Scientist: The target is a DUF6633 family protein from Tannerella forsythia: MCRDEDRIFDRDQTESFPSLNRIRLAFGAETSETLVFLHLKDFCNAEGIKNYNPIQMQDIGEVITSEYGFINVGELAVFFRKLKAGKYGRTFGNSLQCTAITGALNEFLAYRSREIDRIEQRKREAERNKLFEIKEQTDQKQ

The starting design is a minibinder of 79 residues: MSKEEELKERIAEAAIKVIAKLKKLVGEIDEKEVEKIKKEAEKMSLKELRKKIFELSQKIDVKKKDEFPEIISEEVKKI

Modelled complex:
């Protein structure tokens, strides 16, 4: 049984989880930036980070949208959940730094790659099992 | 409707709902005014929505921290 998050990393589910690039190209950078802003504000609230301003928030949103736009909206949500859980070992203190966020994102990309590979391997195994079942059905008619 | 259009609407809806909930929390509106505020927020650009959320959040950080973290988290989860 696949995990709830497996659909997010499934390359055959690209229509279910648009990338930030697809959103930006369809509706402009402001839409992608607003999604990132909501996640980032939620993170700051959870961590008690208060030493930031709207220019910093805008800059981080722009960087994520432009440099990490290949990430889909589900992957973005998983990233922020893991960031709140302390998975990336970052300390923000009182302030929000773009390089701390992008550094954590780069670590997340390694996790993302492993999940993509795991899902692809599972699909190949399922396909082999299906082919073996078809062959057994045919052989039973003998 | 395309998946991108649906998502854009959900992002805007989340931001609008956050604004209404934050305004209630700081005492600027009561429950009867929620739908009016949502309609007014629907006319705002995404940049204006972000700016308003930032401004309301700063008021709460000073006065009412206990309820604030769940308001944004709840709406973000719905996206």
């Amino acid at each position: 049984m696949c995990r709830d998050e497996d659909r997010i990393f499934d390359r055959d589910q690209t229509e279910s989880f648009p990338s930030l690039n697809r959103i930006r190209l369809a509706f402009g950078a402001e839409t992608s930036e607003t999604l990132v802003f909501l996640h980032l504000k939620d993170f700051c609230n959870a961590e008690g980070i208060k030493n930031y301003n709207p220019i910093q928030m805008q800059d981080i949103g722009e960087v994520i949208t432009s440099e990490y736009g290949f990430i889909n909206v589900g992957e973005l949500a998983v990233f922020f959940r893991k960031l709140k859980a302390g998975k990336y070992g970052r300390t923000f203190g009182n302030s929000l730094q773009c390089t701390a966020i992008t550094g954590a994102l780069n670590e997340f990309l390694a996790y993302r790659s492993r999940e993509i590979d795991r899902i692809e391997q599972r699909k190949r195994e399922a396909e082999r099992n299906k082919l073996f079942e078809i062959k057994e059905q045919t052989d039973q008619k003998q | 409707m395309s998946k991108e259009e649906e998502l854009k609407e959900r992002i805007a809806e989340a931001a609008i709902k956050v604004i209404a909930k934050l305004k209630k929390l700081v005492g600027e509106i009561d429950e009867k005014e929620v739908e009016k505020i949502k309609k007014e927020a629907e006319k705002m650009s995404l940049k204006e929505l972000r700016k308003k959320i930032f401004e309301l959040s700063q008021k709460i950080d000073v006065k009412k921290k206990d309820e604030f973290p769940e308001i944004i988290s709840e709406e973000v989860k719905k996206i």

Where do they meet?

Colleague: On a mostly helical face of the target. The binder's first helix lies along target residues from S16 to L35, its third reaches from target E30 to Q58, and its fourth covers target L38 to N45. Structures and outcomes alike are computed, not measured, with each change in binding reflecting how a structure prediction model rates that variant's interface.

Scientist: The first round puts I11Q into the binder's first helix. What happens?

Colleague: The model finds it far less likely to bind, so the starting design stays. Binder I11 rests against target T34 and L35, whereas the glutamine variant has no reliable placement. A polar amide probably suits that largely nonpolar patch poorly.

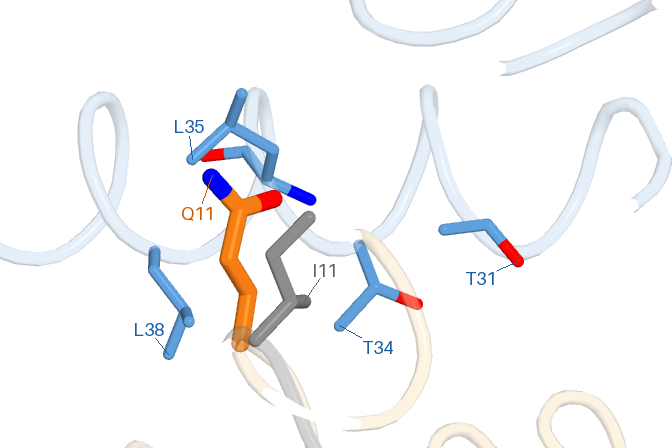
I11Q overlaid on the earlier pose near target T31, T34, L35 and L38, with the old side chain gray, the new one orange and target residues blue. Throughout, dashed lines are the polar contacts of just the one model drawn; the text goes by what most predictions agree on, which may be fewer bonds.

Scientist: What about K8R, in the same helix?

Colleague: Binding becomes less likely, by the model, and lysine stays. Both side chains lie against target F27 and T31, and binder L46 even adds a contact with target T34, so the contacts don't explain the drop.

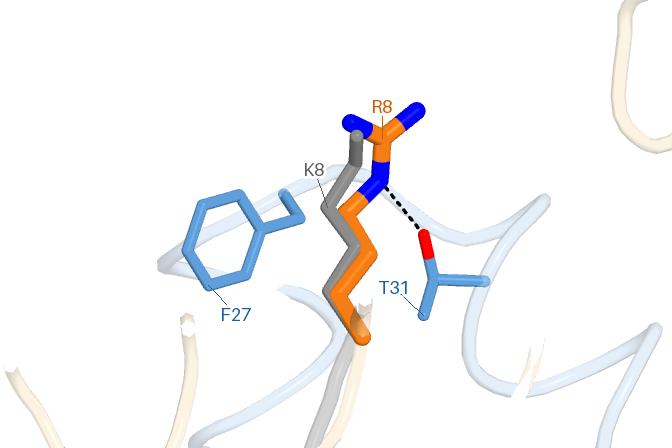
K8R beside target F27 and T31.

Scientist: And F54I, in the third helix?

Colleague: That variant is predicted to be much less likely to bind and is dropped. Binder F54 sits against target Y52, N53 and P54, but with isoleucine the model cannot settle on a pose. A shorter, branched side chain may fail to cover the surface that the flat ring spans.

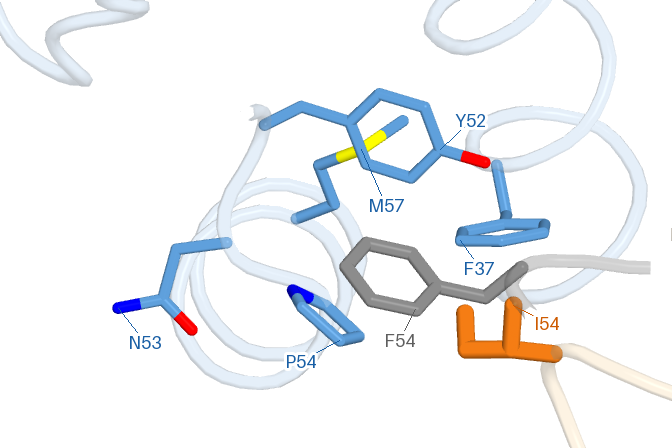
F54I with target F37, Y52, N53, P54 and M57.

Scientist: How does R10K fare, back in the first helix?

Colleague: It is more likely to bind, by the model, and becomes the best design so far. Neither residue touches the target steadily, and binder K47 loses its salt bridge to target E30. The contacts offer no reason for the gain, but R10K carries forward.

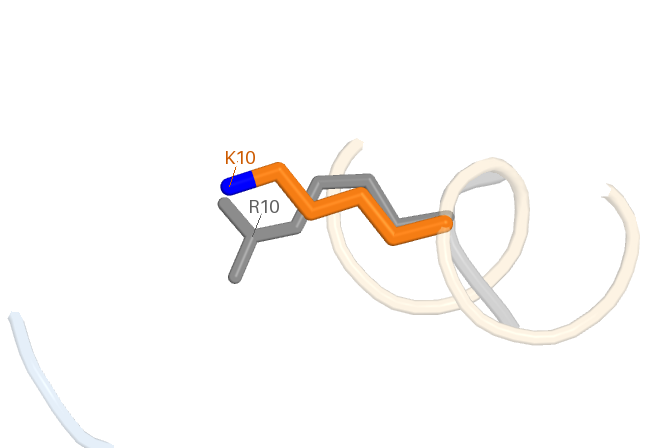
R10K, with no target residue close enough to be drawn.

Scientist: On that background, what does R50N do in the third helix?

Colleague: It makes predicted binding far less likely and is not kept. Binder R50 hydrogen bonds to the backbone of target E30 and to target T34 and Q58, while leaning on T34 and F37. Asparagine yields no dependable pose, and is probably too short to span those partners.

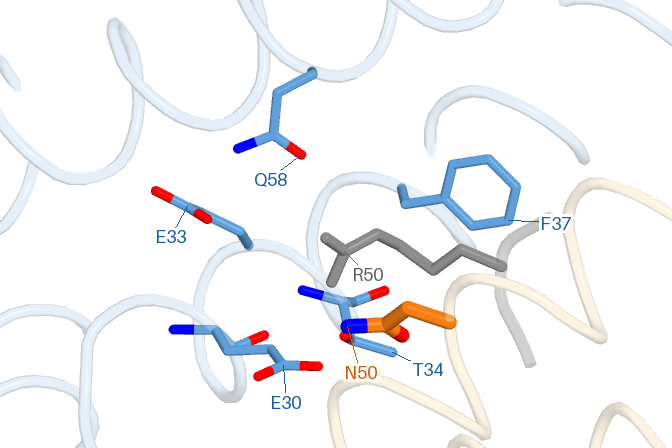
R50N overlaid on the earlier pose, with target E30, E33, T34, F37 and Q58.

Scientist: What comes of I72V, in the fourth helix?

Colleague: The model sees about the same chance of binding, so isoleucine remains. Valine keeps the contacts with target K41 and D42, suggesting that the extra carbon matters little. Salt bridges appear from binder K47 to target E30 and from binder R50 to target E33, without a net benefit.

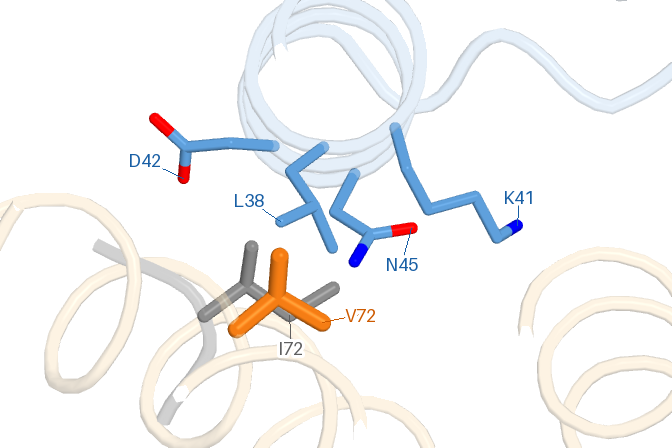
I72V near target L38, K41, D42 and N45.

Scientist: And R50L, in the third helix?

Colleague: Far less likely to bind than the best design so far, according to the model, so arginine stays. No trustworthy pose emerges. Leucine could offer nonpolar surface to target F37, but its side chain cannot make arginine's hydrogen bonds, which may be the critical loss.

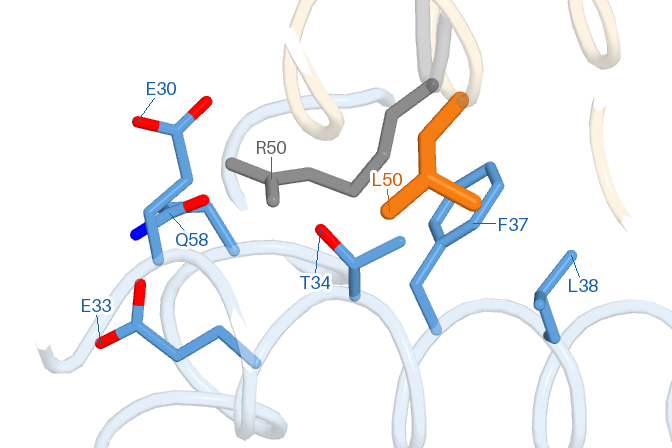
R50L overlaid on the earlier pose, with target E30, E33, T34, F37, L38 and Q58.

Scientist: What does R50T give?

Colleague: The predicted chance of binding falls steeply, and the mutation is discarded. The model cannot place this variant with confidence. Threonine has a hydroxyl but little reach, and together the substitutions suggest that bridging target E30, T34 and Q58 takes both length and hydrogen bond donors.

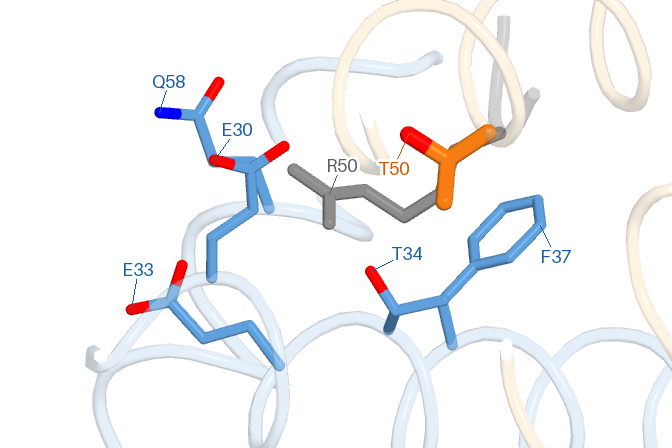
R50T among target E30, E33, T34, F37 and Q58.

Scientist: E4K reverses a charge in the first helix. How does that round go?

Colleague: The model rates it less likely to bind, so glutamate is retained. Binder E4 forms a salt bridge with target R22 and touches target A26 and F27. Lysine contacts target P18 and F27 but puts a positive charge near R22, plausibly turning attraction into repulsion. Binder K3 also loses its contacts with target S16 and P18.

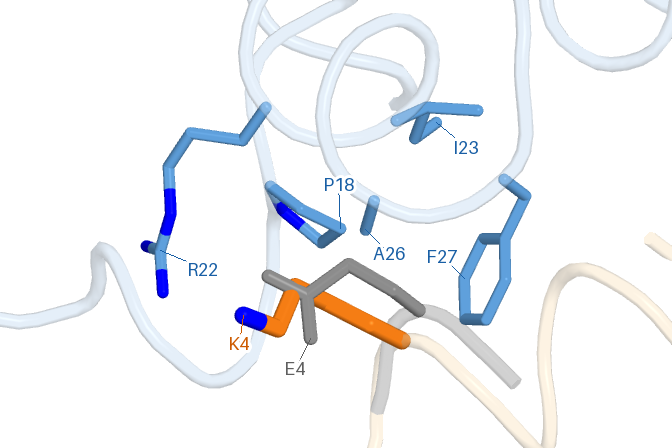
E4K with target P18, R22, I23, A26 and F27.

Scientist: What about K3R, next door?

Colleague: Predicted binding is about as likely as before, and the mutation is left out. Arginine keeps lysine's contacts with target S16 and P18 and adds a hydrogen bond to the S16 backbone, while binder E4 picks up P18. So near the chain's end, that bond may merely replace one to water.

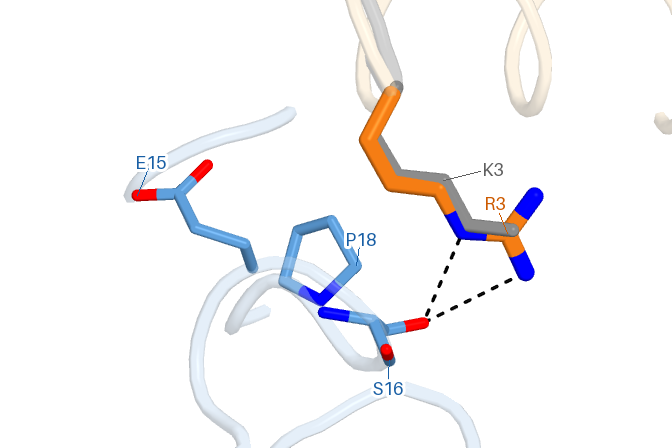
K3R beside target E15, S16 and P18.

Scientist: And L46Y, in the third helix?

Colleague: It makes little difference in the model, so leucine stays. Leucine touches target T31, while the larger tyrosine also reaches target E30 and T34. Meanwhile binder R50 trades its hydrogen bond to the E30 backbone for a salt bridge with that residue, so gains and losses may cancel.

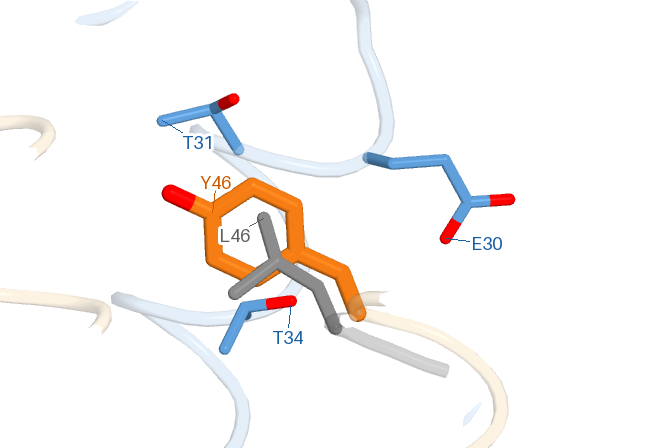
L46Y next to target E30, T31 and T34.

Scientist: How does V76N turn out, in the fourth helix?

Colleague: By the model, binding is much less likely, and valine is kept. Binder V76 nestles against target L38 and H39, while the asparagine variant has no convincing pose. The likely cost is pulling an amide out of water to face a leucine.

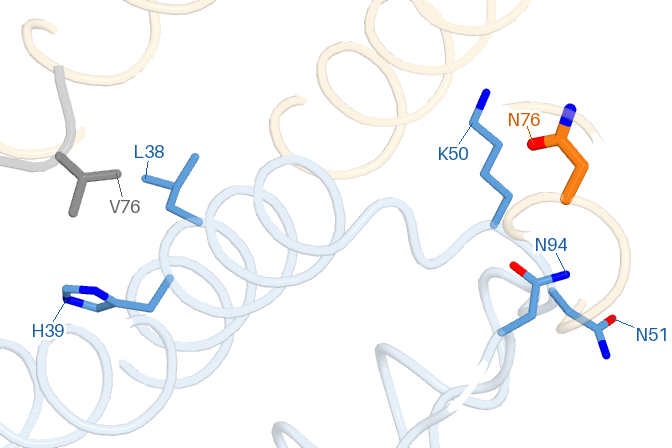
V76N overlaid on the earlier pose, with target residues including L38 and H39.

Scientist: What does K8F do in the first helix?

Colleague: The model judges it more likely to bind, and it joins R10K in the best design so far. Phenylalanine meets the same target residues as lysine, F27 and T31. Since arginine fares worse than lysine, I infer that this spot favors an uncharged ring against F27 over mere bulk. Elsewhere, binder R50 regains its salt bridge to target E33, and binder S73 loses a backbone hydrogen bond to target D42.

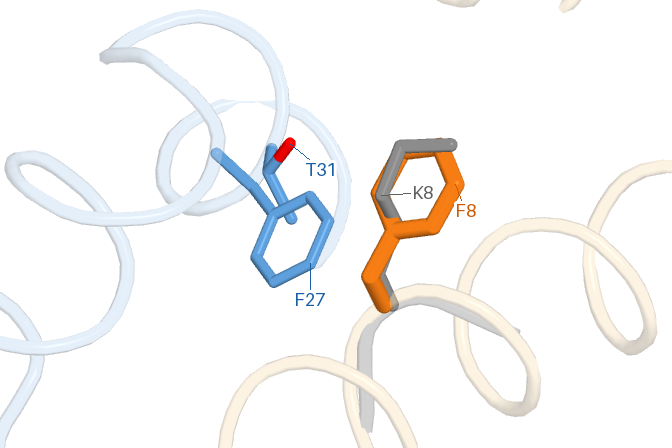
K8F beside target F27 and T31.

Scientist: And S57D, in the third helix?

Colleague: Predicted binding becomes more likely, so this mutation carries forward too. Binder S57 hydrogen bonds to target K41, while aspartate lies against that lysine and forms a salt bridge. A full negative charge is probably a better partner for it than a neutral hydroxyl.

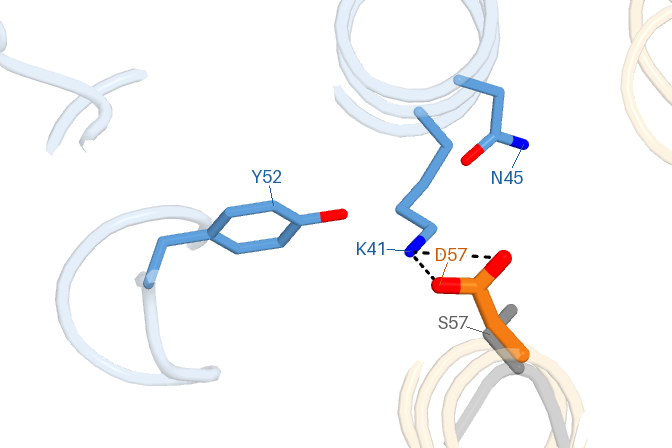
S57D with target K41, N45 and Y52.

Scientist: What happens with K3A, in the first helix?

Colleague: It is no more or less likely to bind, by the model, and is not adopted. Alanine keeps the contact with target P18 but loses target S16, while binder P69 gains a contact with target N45. With arginine also neutral, the position seems tolerant.

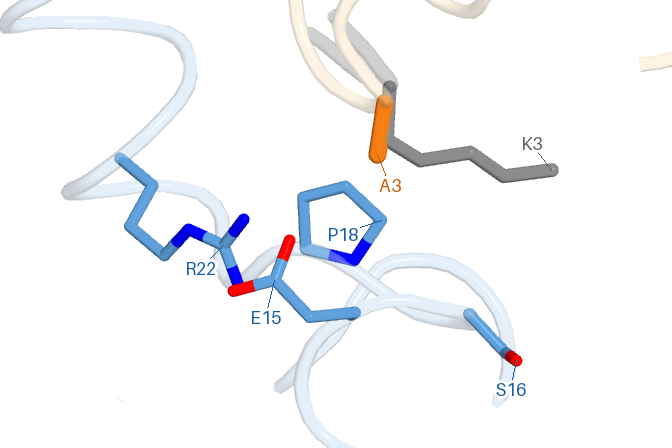
K3A near target E15, S16, P18 and R22.

Scientist: How about F68E, in the fourth helix?

Colleague: The modelled chance of binding drops sharply, so phenylalanine stays. Binder F68 touches target N45 in the starting design but has no steady target contact in the best design so far, and the variant cannot be placed reliably. The contacts don't account for this. Perhaps the ring supports the binder's own fold.

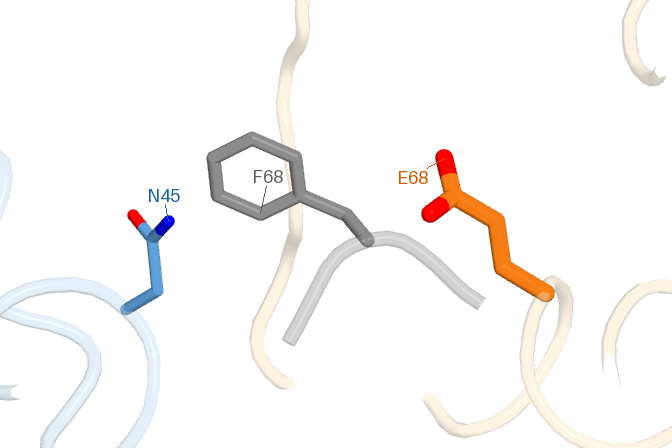
F68E overlaid on the earlier pose, near target N45.

Scientist: What does the round with L7I show, in the first helix?

Colleague: The prediction is essentially unchanged, and leucine remains. Both isomers fit against target P18, I23 and V73, and binder E4 adds a contact with P18. This hydrophobic patch appears to accept either branching pattern.

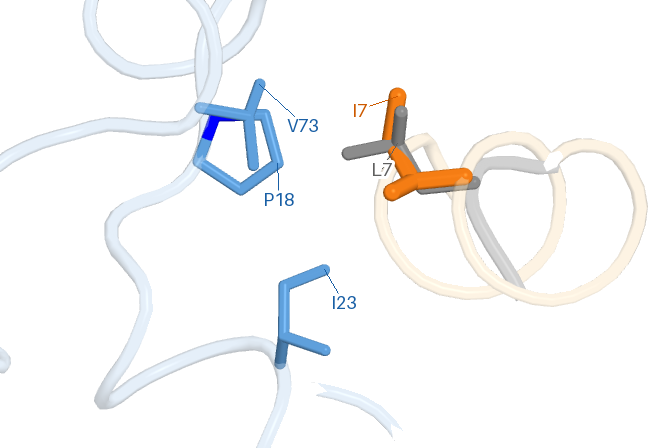
L7I with target P18, I23 and V73.

Scientist: And S73K, in the fourth helix?

Colleague: About equally likely to bind, the model says, so serine stays. Binder S73 only grazes target D42 and K84, and lysine just brushes D42. No salt bridge forms, which may be why the added charge brings nothing.

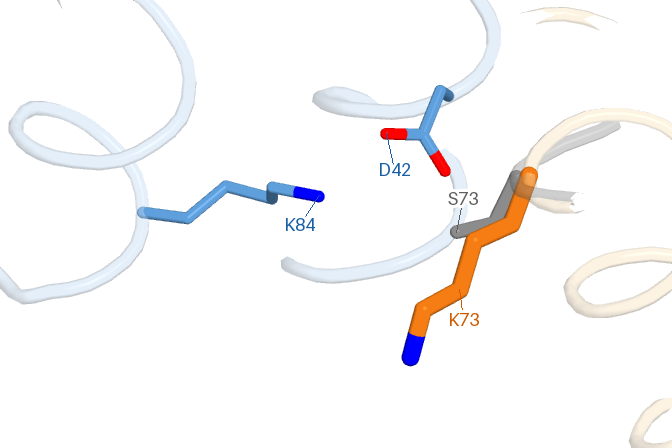
S73K near target D42 and K84.

Scientist: Which design comes out best overall?

Colleague: The one carrying K8F, R10K and S57D, which has a confidently predicted interface and is far more likely to bind than the start, by the model: MSKEEELFEKIAEAAIKVIAKLKKLVGEIDEKEVEKIKKEAEKMSLKELRKKIFELDQKIDVKKKDEFPEIISEEVKKI

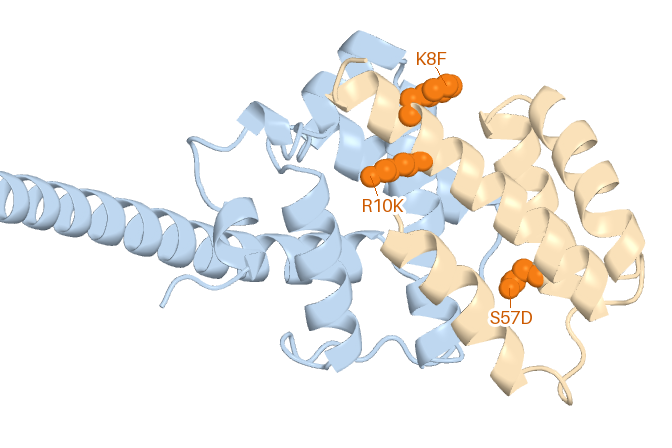
The final complex, with the target pale blue, the binder pale orange and the side chains changed by K8F, R10K and S57D as orange spheres.

Scientist: So what does this target want from a binder?

Colleague: The predictions favor nonpolar contacts from all three interface helices. That means aromatic rings at binder position 8, against target F27, and at binder position 54, against target Y52, N53, P54 and M57. It also means aliphatic side chains at binder positions 7, 11, 72 and 76, with some freedom of shape at 7 and 72.

Among the polar contacts, they favor arginine at binder position 50, reaching target E30, E33, T34 and Q58, and acidic residues at binder positions 4 and 57, facing target R22 and K41 respectively. Binder positions 3 and 73 tolerate the changes tried.

They argue against amides at binder positions 11 and 76, a positive charge facing target R22, and shortening binder R50 or F54. Residues without steady target contacts also deserve care, since the model prefers lysine to arginine at binder position 10 and strongly disfavors glutamate in place of binder F68.